A methionine near the start of a helix, late in the target's chain, lies at the centre of this site, with a proline beside it and a loop tryptophan and several arginines nearby. The target is a DUF4174 domain-containing protein from Nonlabens, possibly just one domain of it, and the binder is a 79-residue minibinder. Every structure here, and every gain or loss in binding, is a computational estimate rather than a measurement.

Target sequence: MTSSQTIEKHRWENRILLVISEENNSNEEYSNQLQVINDSLEGYTERKLIVYTVLPNKYRLLGITTNQEANWIKNSKLYSTYNENKKPFKVVLIGLDGGVKEERNAAISSEELFAIIDGMPMRRSELNRK

Starting binder: MDIEKRKKEALEMVKNDPDNSYLYDDVKKDLDKFVKKYLKLKSEKERFKLFEKTYDKAEKKYPNPEKYAYIIAGPYIND

Folding the sequences together gives this model.
């Protein structure tokens, strides 16, 4: 499955956070990001936000954000597409339309991530309709 | 924002969906209507209310109304 097909299958159904790191990760930002996600799972679910962990030669859907158990998928294209300048750590927020909405080279708090998503017109309307 | 670019992108999403490409003319008509109203509005508050009305209409008219509300209001939103 190509990197485009991986993102495309979630279009209109999920927002995606890509957590991108170098392989064999002693990276503090990566560990911090996973802990932040684990502490905020209900907020992720409410916002239809799923997480992929992305290493240079493999990626997987993070099982704690879905009911699906996932194996690593051998792939180098997702990393090269979203981390062209090969930063040690990067997070990328992909919106409902499959486009990049935010990226940064450090872990993002749930407060900040949710504030970004909650300011988007589609999300604001979803909240009004509950 | 380049309105014509966003309109083209929005209509490509309908054309490239083989199960729902028959909706193209309806979506184009609604998109053109949205743009006319959108350009007359000055405030974010008014533009958001226009979007919410568009979403309400999509719920009554289209399959997967979240998708088609997004497409029709594409010049305004970028979720």
């Amino acid at each position: 499955m190509t990197s485009s097909q991986t993102i495309e299958k979630h279009r209109w159904e999920n927002r995606i956070l890509l957590v991108i790191s170098e392989e064999n990760n002693s990276n503090e930002e990566y560990s911090n990001q996973l802990q932040v996600i684990n502490d905020s799972l209900e907020g992720y679910t409410e916002r239809k936000l799923i997480v992929y962990t992305v290493l240079p030669n493999k990626y997987r859907l993070l099982g704690i954000t879905t009911n699906q158990e996932a194996n690593w998928i051998k792939n180098s294209k997702l990393y090269s597409t979203y981390n062209e300048n090969k930063k040690p750590f990067k997070v990328v927020l992909i919106g409902l339309d499959g486009g990049v909405k935010e990226e940064r080279n450090a872990a993002i708090s749930s407060e900040e991530l949710f504030a970004i998503i909650d300011g988007m017109p589609m999300r604001r309307s979803e909240l009004n309709r509950k | 924002m380049d309105i014509e670019k966003r309109k083209k992108e929005a209509l490509e999403m309908v054309k490239n969906d083989p199960d729902n490409s028959y909706l193209y003319d309806d979506v184009k008509k609604d998109l053109d209507k949205f743009v006319k109203k959108y350009l007359k509005l000055k405030s974010e508050k008014e533009r958001f209310k226009l979007f919410e009305k568009t979403y309400d209409k999509a719920e009554k008219k289209y399959p997967n109304p979240e998708k088609y509300a997004y497409i029709i209001a594409g010049p305004y939103i970028n979720d």

In the starting model, the binder's third helix lies along target Pro121 to Arg129, its first and fourth helices meet target Trp12, and its terminal Asp79 sits between target Leu96 and Met122. Each variant is built on and compared with the baseline, the best design so far.

Three edits are made to the starting binder: p.Glu66Gln, p.Tyr70Pro and p.Asp79Glu. The predicted outcome for binding is a decline, with no reliable pose. In the baseline, Glu66 pairs with target Lys48, Tyr70 covers target Trp12, Asp97 and Met122, and Asp79 hydrogen-bonds to the target backbone. Losing a charge, putting proline in a helix or lengthening the terminal side chain could each be responsible.

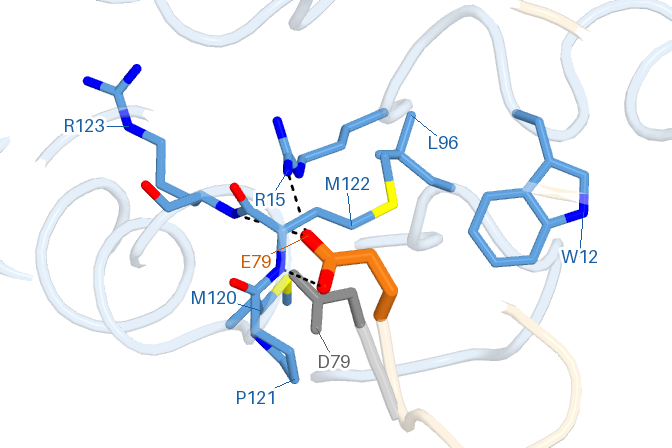
The p.Asp79Glu edit near target Leu96, Met122 and Arg123, with the old side chain gray, the new one orange and target residues blue. Each close-up shows one of several predicted models, with close polar atoms joined by dashes; the text follows the consensus of the predictions, so the two can differ.

The outcome of p.Phe48Tyr, p.Glu59Asn and p.Asp79Asn is a predicted loss of binding, and the model cannot place the binder with confidence. The edits add a hydroxyl to a ring resting on target Pro121 and Arg124, remove a salt-bridge partner of target Arg129, and neutralize the side chain at 79. Losing acids beside an arginine-rich helix may hurt, but the effects cannot be separated.

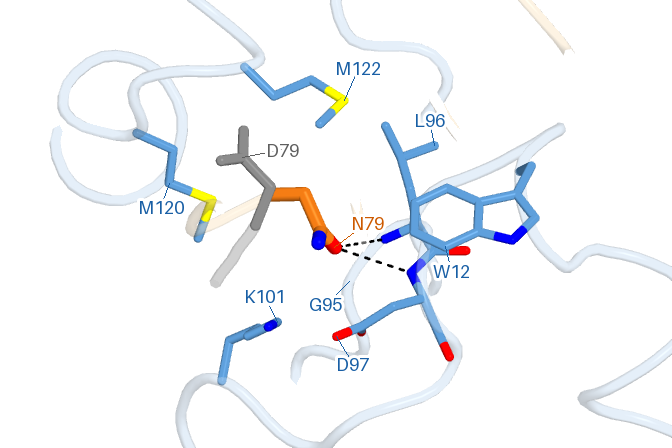
The p.Asp79Asn edit with target Leu96, Asp97, Lys101 and Met122.

As a result of p.Phe51Met, predicted affinity is lost, and the pose becomes uncertain. Phe51, in the binder's third helix, lies against target Pro121 and Met122. Methionine is also hydrophobic, but in this baseline a flexible chain apparently cannot stand in for the flat ring.

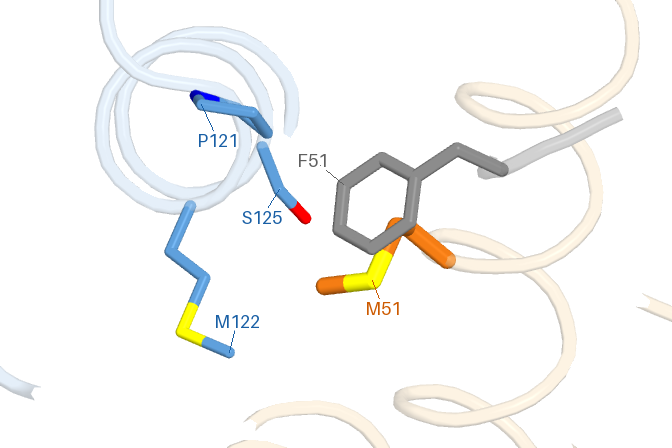
The p.Phe51Met edit beside target Pro121, Met122 and Ser125.

A larger ring goes into the same position with p.Phe51Trp. The computed outcome is a decline, again without a dependable pose. Aromatic character alone is evidently not enough, and tryptophan may be too bulky for the space over target Pro121 and Met122.

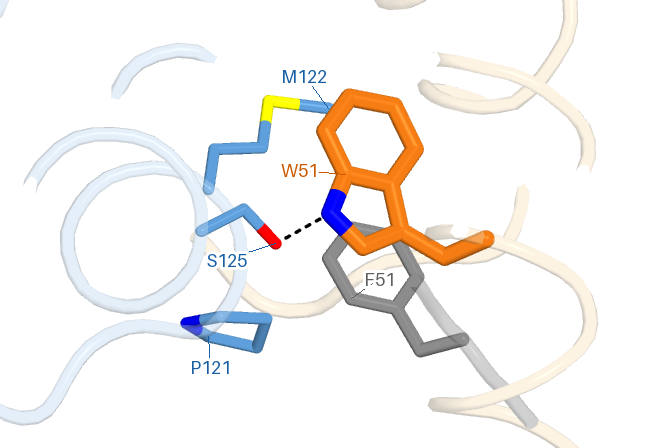
The p.Phe51Trp edit beside target Pro121, Met122 and Ser125.

The outcome of p.Phe51Leu, p.Glu59Gln and p.Tyr70Gln is a loss of modelled binding. Leu51 keeps target Pro121 and Met122 and adds Ser125, but Gln59 only grazes target Arg129, and Gln70 gives up target Trp12 and Asp97, resting on Leu96 and Met122. Binder Arg6 and Glu9 gain salt bridges to target Asp97 and Arg11, while binder Glu44 and Asp56 lose theirs to target Arg124 and Arg129. The trade seems unfavorable overall.

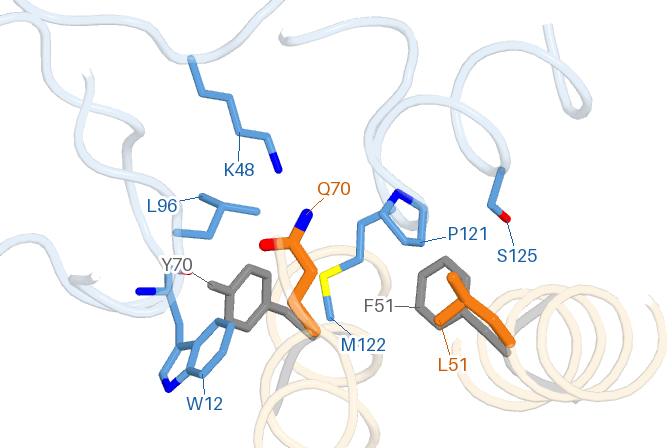
The p.Tyr70Gln and p.Phe51Leu edits near target Trp12, Leu96, Pro121 and Met122, with the old binder overlaid on the new pose.

As a result of p.Glu66Pro and p.Asp79Pro, affinity is predicted to fall. Pro66 makes no lasting contact, giving up target Lys48 and Met122. Pro79 only brushes the site where aspartate bonds to the backbone of target Leu96, Met122 and Arg123. Proline has neither a backbone NH nor a carboxylate, which plausibly explains the missing bonds.

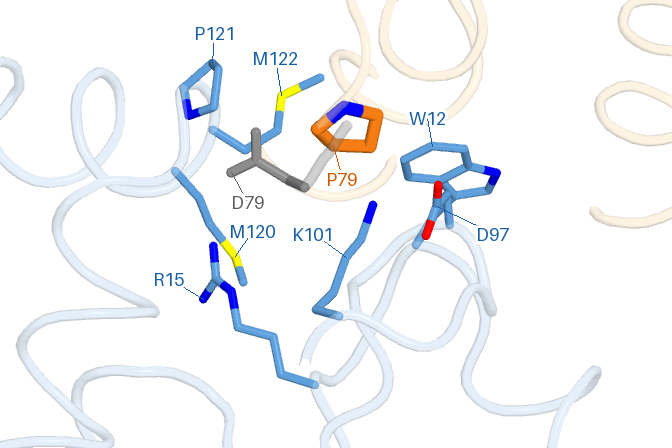
The p.Asp79Pro edit with target Asp97, Lys101, Met120 and Pro121.

A change is made to the binder's third helix: p.Glu52Gln. The expected outcome for binding is a decline. Glu52 hydrogen-bonds with target Asn128 and Arg129, whereas Gln52 bonds with Ser125. The first helix gains contacts, but binder Phe48 leaves target Pro121, Tyr55 leaves target Met122, and Tyr70 loses its bond to target Asp97. The acid may help hold the third helix in register.

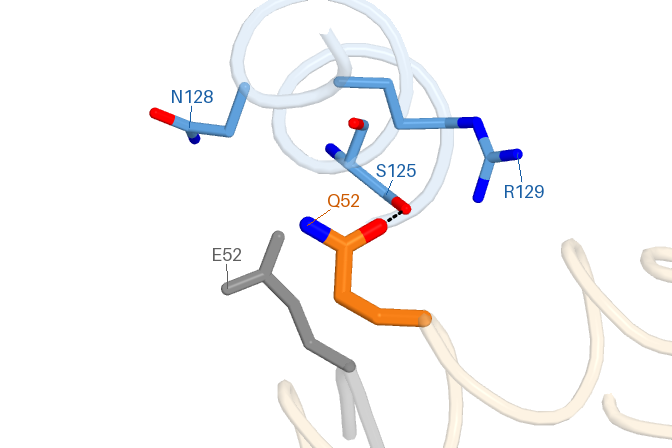
The p.Glu52Gln edit with target Ser125, Asn128 and Arg129.

The outcome of p.Glu44Asp and p.Phe51Asn is a large predicted loss of binding, with no trustworthy pose. The acid paired with target Arg124 is shortened, and a polar amide replaces the ring over target Pro121 and Met122. Asparagine is a poor chemical match for that nonpolar patch, though either edit may contribute.

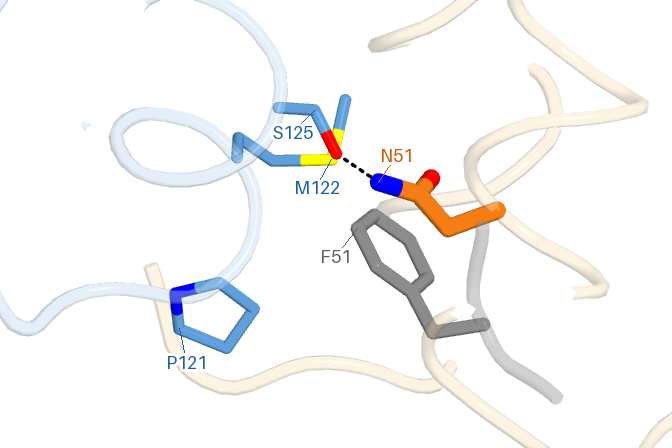
The p.Phe51Asn edit beside target Pro121, Met122 and Ser125.

As a result of p.Met13Leu, p.Tyr70Asn and p.Ile77Val, predicted affinity is gained, and all three enter the baseline. Binder position 13 moves from target Trp12 to Glu8 and Arg11. Asn70 gives up target Asp97 but still lies against Trp12 and Met122, and now hydrogen-bonds to the Trp12 backbone. Val77 adds target Met122 to its Pro121 contact. Binder Arg6 and Glu9 pair with target Asp97 and Arg11, while Phe48, Phe51 and Tyr55 loosen their hold on target Pro121 and Met122. Smaller side chains may let the binder settle differently, but no one edit can be credited.

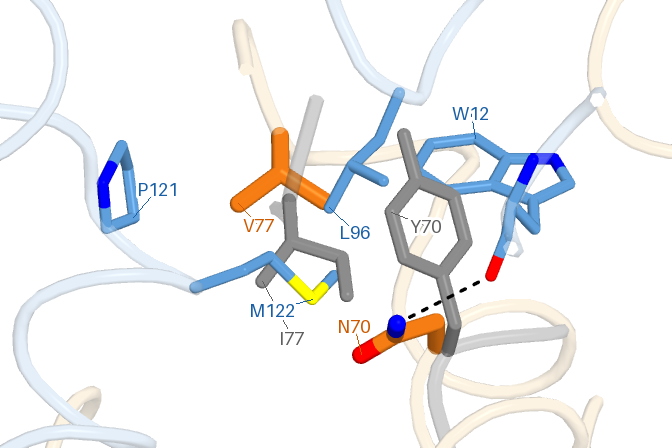
The p.Tyr70Asn and p.Ile77Val edits near target Trp12, Pro121 and Met122, with the old binder overlaid on the new pose.

Two edits are made to this baseline: p.Phe51Met and p.Pro75Leu. The predicted outcome is an improvement, and both are kept. Phe51 now only skims target Pro121 and Arg129, whereas Met51 rests against Met122. The same edit lowers predicted binding in the starting design, so its value may depend on the shifted pose. Loop position 75 has no stable target contact before or after, but it could act through the binder's own shape.

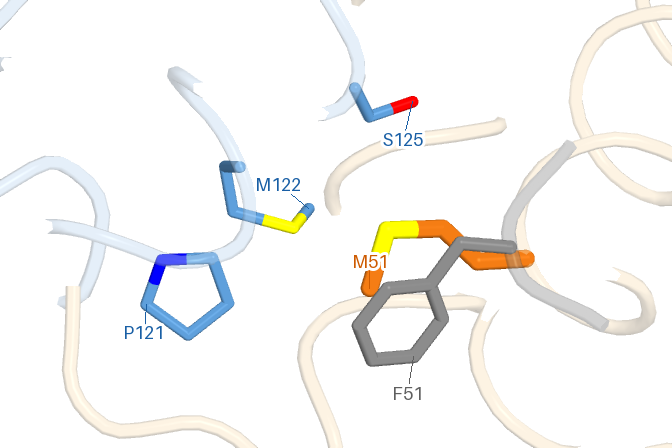
The p.Phe51Met edit with target Pro121, Met122 and Ser125.

The outcome of p.Glu9Lys and p.Ala73Tyr is a steep loss of computed binding, leaving the pose unresolved. Lysine puts a positive charge where Glu9 pairs with target Arg11, and tyrosine adds bulk where Ala73, in the fourth helix, just reaches target Met122. Repulsion and crowding are both plausible.

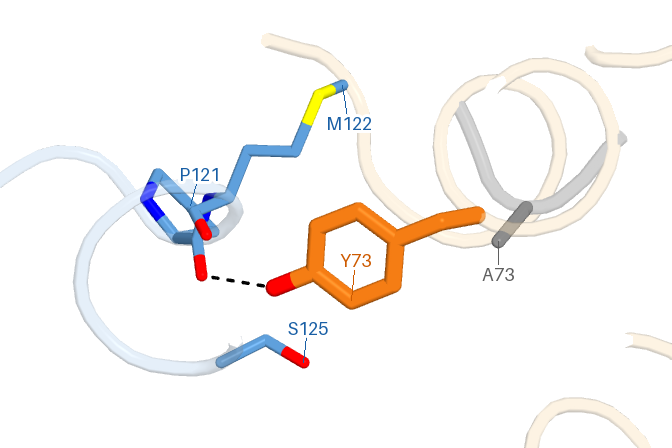
The p.Ala73Tyr edit near target Pro121, Met122 and Ser125.

As a result of p.Leu13Ile, much predicted affinity is lost. Ile13 keeps target Arg11 but no longer reaches Glu8. That small difference hardly explains so large a drop; branching next to the backbone may also suit the binder's first helix less well.

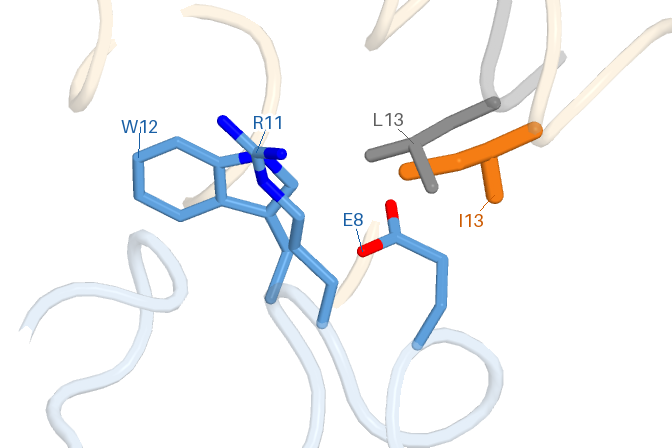
The p.Leu13Ile edit with target Glu8, Arg11 and Trp12.

The binder next receives p.Tyr55Val and p.Asn78Tyr. The modelled outcome is a sharp decline, with no convincing pose. Valine is probably too short to lie along target Arg129 as Tyr55 does, and a bulky ring at 78 may not reproduce asparagine's hydrogen bond to target Lys101. Their shares are unknown.

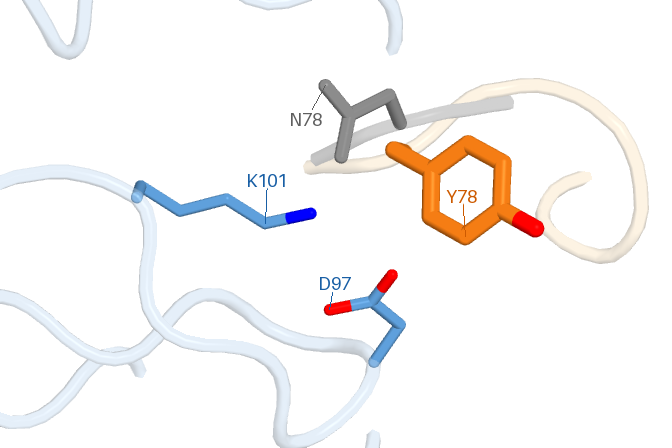
The p.Asn78Tyr edit near target Asp97 and Lys101.

The outcome of p.Leu13Glu, p.Phe48Glu and p.Glu66Lys is a large predicted loss of binding, and the binder finds no settled position. Acids replace the leucine on target Glu8 and Arg11 and the ring on target Arg124, Ser125 and Asn128. Lysine reverses a charge paired with target Lys48 and Arg129. Lost packing and repulsion may both play a part.

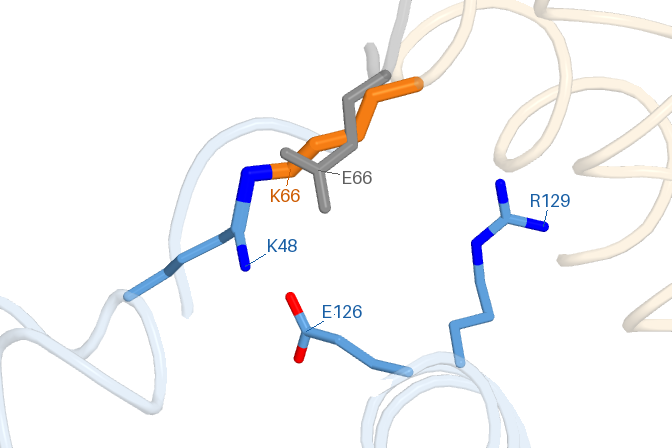
The p.Glu66Lys edit with target Lys48, Glu126 and Arg129.

As a result of p.Arg6Ala, predicted affinity drops steeply. Arg6, in the first helix, forms a salt bridge with target Asp97, while alanine makes no consistent contact. New packing by binder Tyr76 on target Pro121 and Val77 on target Trp12 does not compensate. This isolated edit suggests that the charge pair is an important anchor in this pose.

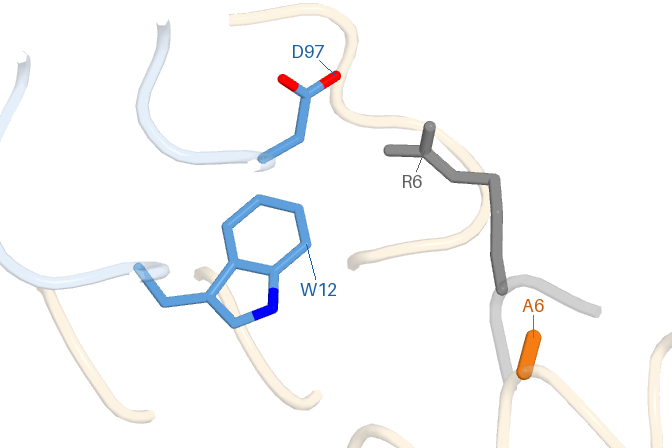
The p.Arg6Ala edit near target Trp12 and Asp97.

Two histidines are introduced: p.Glu52His and p.Asp79His. The expected outcome is a severe decline, without a credible pose. Glu52 hydrogen-bonds to target Asn128, and Asp79 by now pairs with target Arg15 as well as bonding to the backbone of target Leu96, Asp97, Met122 and Arg123. A mostly neutral ring seems unlikely to sustain that network, although the edit at 52 may also be costly.

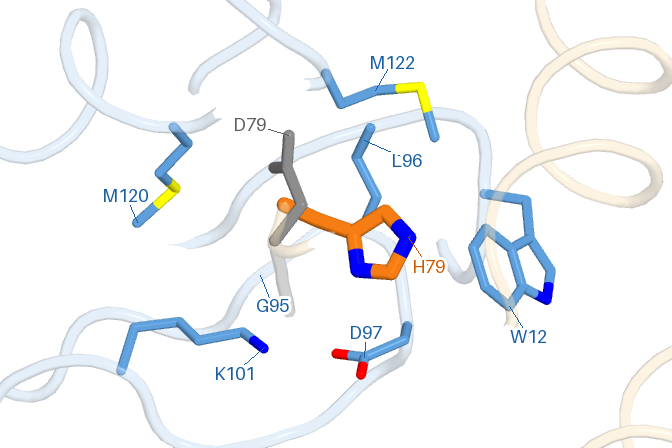
The p.Asp79His edit among target Leu96, Asp97, Met120 and Met122.

The outcome of p.Glu66Trp is a predicted gain in binding, and the edit joins the baseline. Glu66, in the fourth helix, pairs with target Lys48 and Arg129 but sits near the like charge of target Glu126. Trp66 lies against target Glu13, Lys48, Leu96 and Glu126, and hydrogen-bonds to the Glu13 backbone. Binder Tyr55 regains target Met122, though Asn70 leaves it and binder Lys67 loses a salt bridge to target Glu13. Broad packing and relief of repulsion appear to outweigh the lost charge pairs.

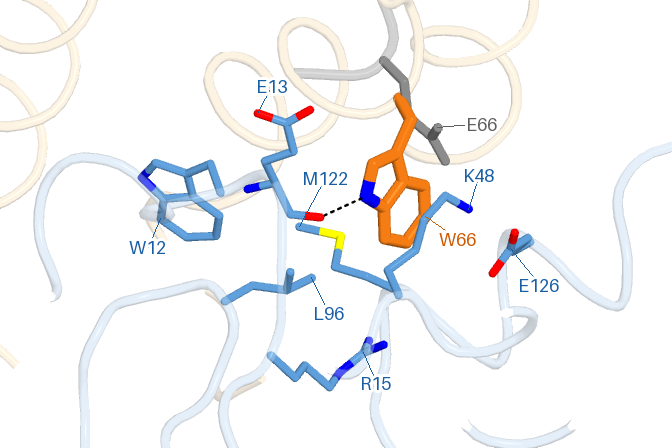
The p.Glu66Trp edit among target Glu13, Lys48, Leu96 and Glu126.

As a result of p.Asn78Gln, predicted affinity is lost. Gln78, in the binder's tail, still hydrogen-bonds with target Lys101, but the bond now involves backbone, and binder Glu44 gains a salt bridge to target Arg124. These contacts do not clearly explain the decline; the longer amide may simply fit less well.

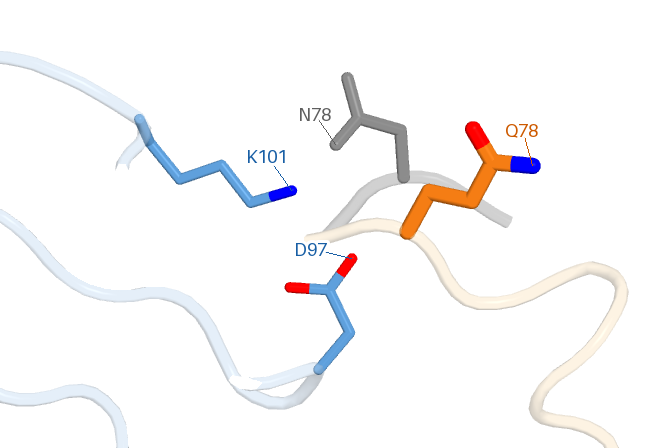
The p.Asn78Gln edit near target Asp97 and Lys101.

The best design overall carries p.Met13Leu, p.Phe51Met, p.Glu66Trp, p.Tyr70Asn, p.Pro75Leu and p.Ile77Val. It is predicted to bind far better than the start, with a confidently modelled interface.

Final binder: MDIEKRKKEALELVKNDPDNSYLYDDVKKDLDKFVKKYLKLKSEKERFKLMEKTYDKAEKKYPNPWKYANIIAGLYVND

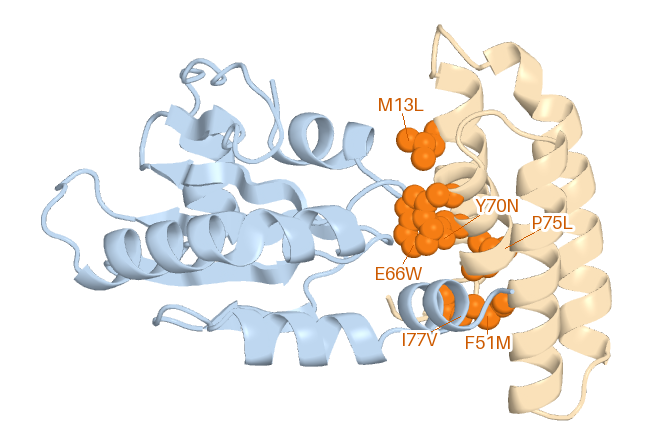
The whole final complex, with the target pale blue, the binder pale orange and side chains that differ from the start as orange spheres.

The predictions favor a binder that covers target Pro121 and Met122 with moderately sized nonpolar side chains, here Met51 and Val77, flanked by the rings of Phe48 and Tyr55 along target Arg124 to Arg129. The best choice at 51 seems to depend on the surrounding edits. Near target Trp12 and Glu13, the models favor side chains that both pack and hydrogen-bond to the backbone: tryptophan at 66, which is tested alone, and asparagine at 70, which is not.

Around this core, the favored binder keeps Arg6 for target Asp97, Glu9 and Leu13 for target Arg11, Asn78 for target Lys101, and Glu52 in the third helix. It ends in Asp79, which engages target Arg15 and the backbone at Leu96, Asp97 and Met122; every variant replacing it fares worse, though always alongside other edits. The predictions argue against proline in the fourth helix, lysine facing the target's basic residues, and tryptophan or a polar amide at 51. They also caution against assuming that close substitutes are safe, since isoleucine at 13 and glutamine at 52 or 78 each lower computed binding alone.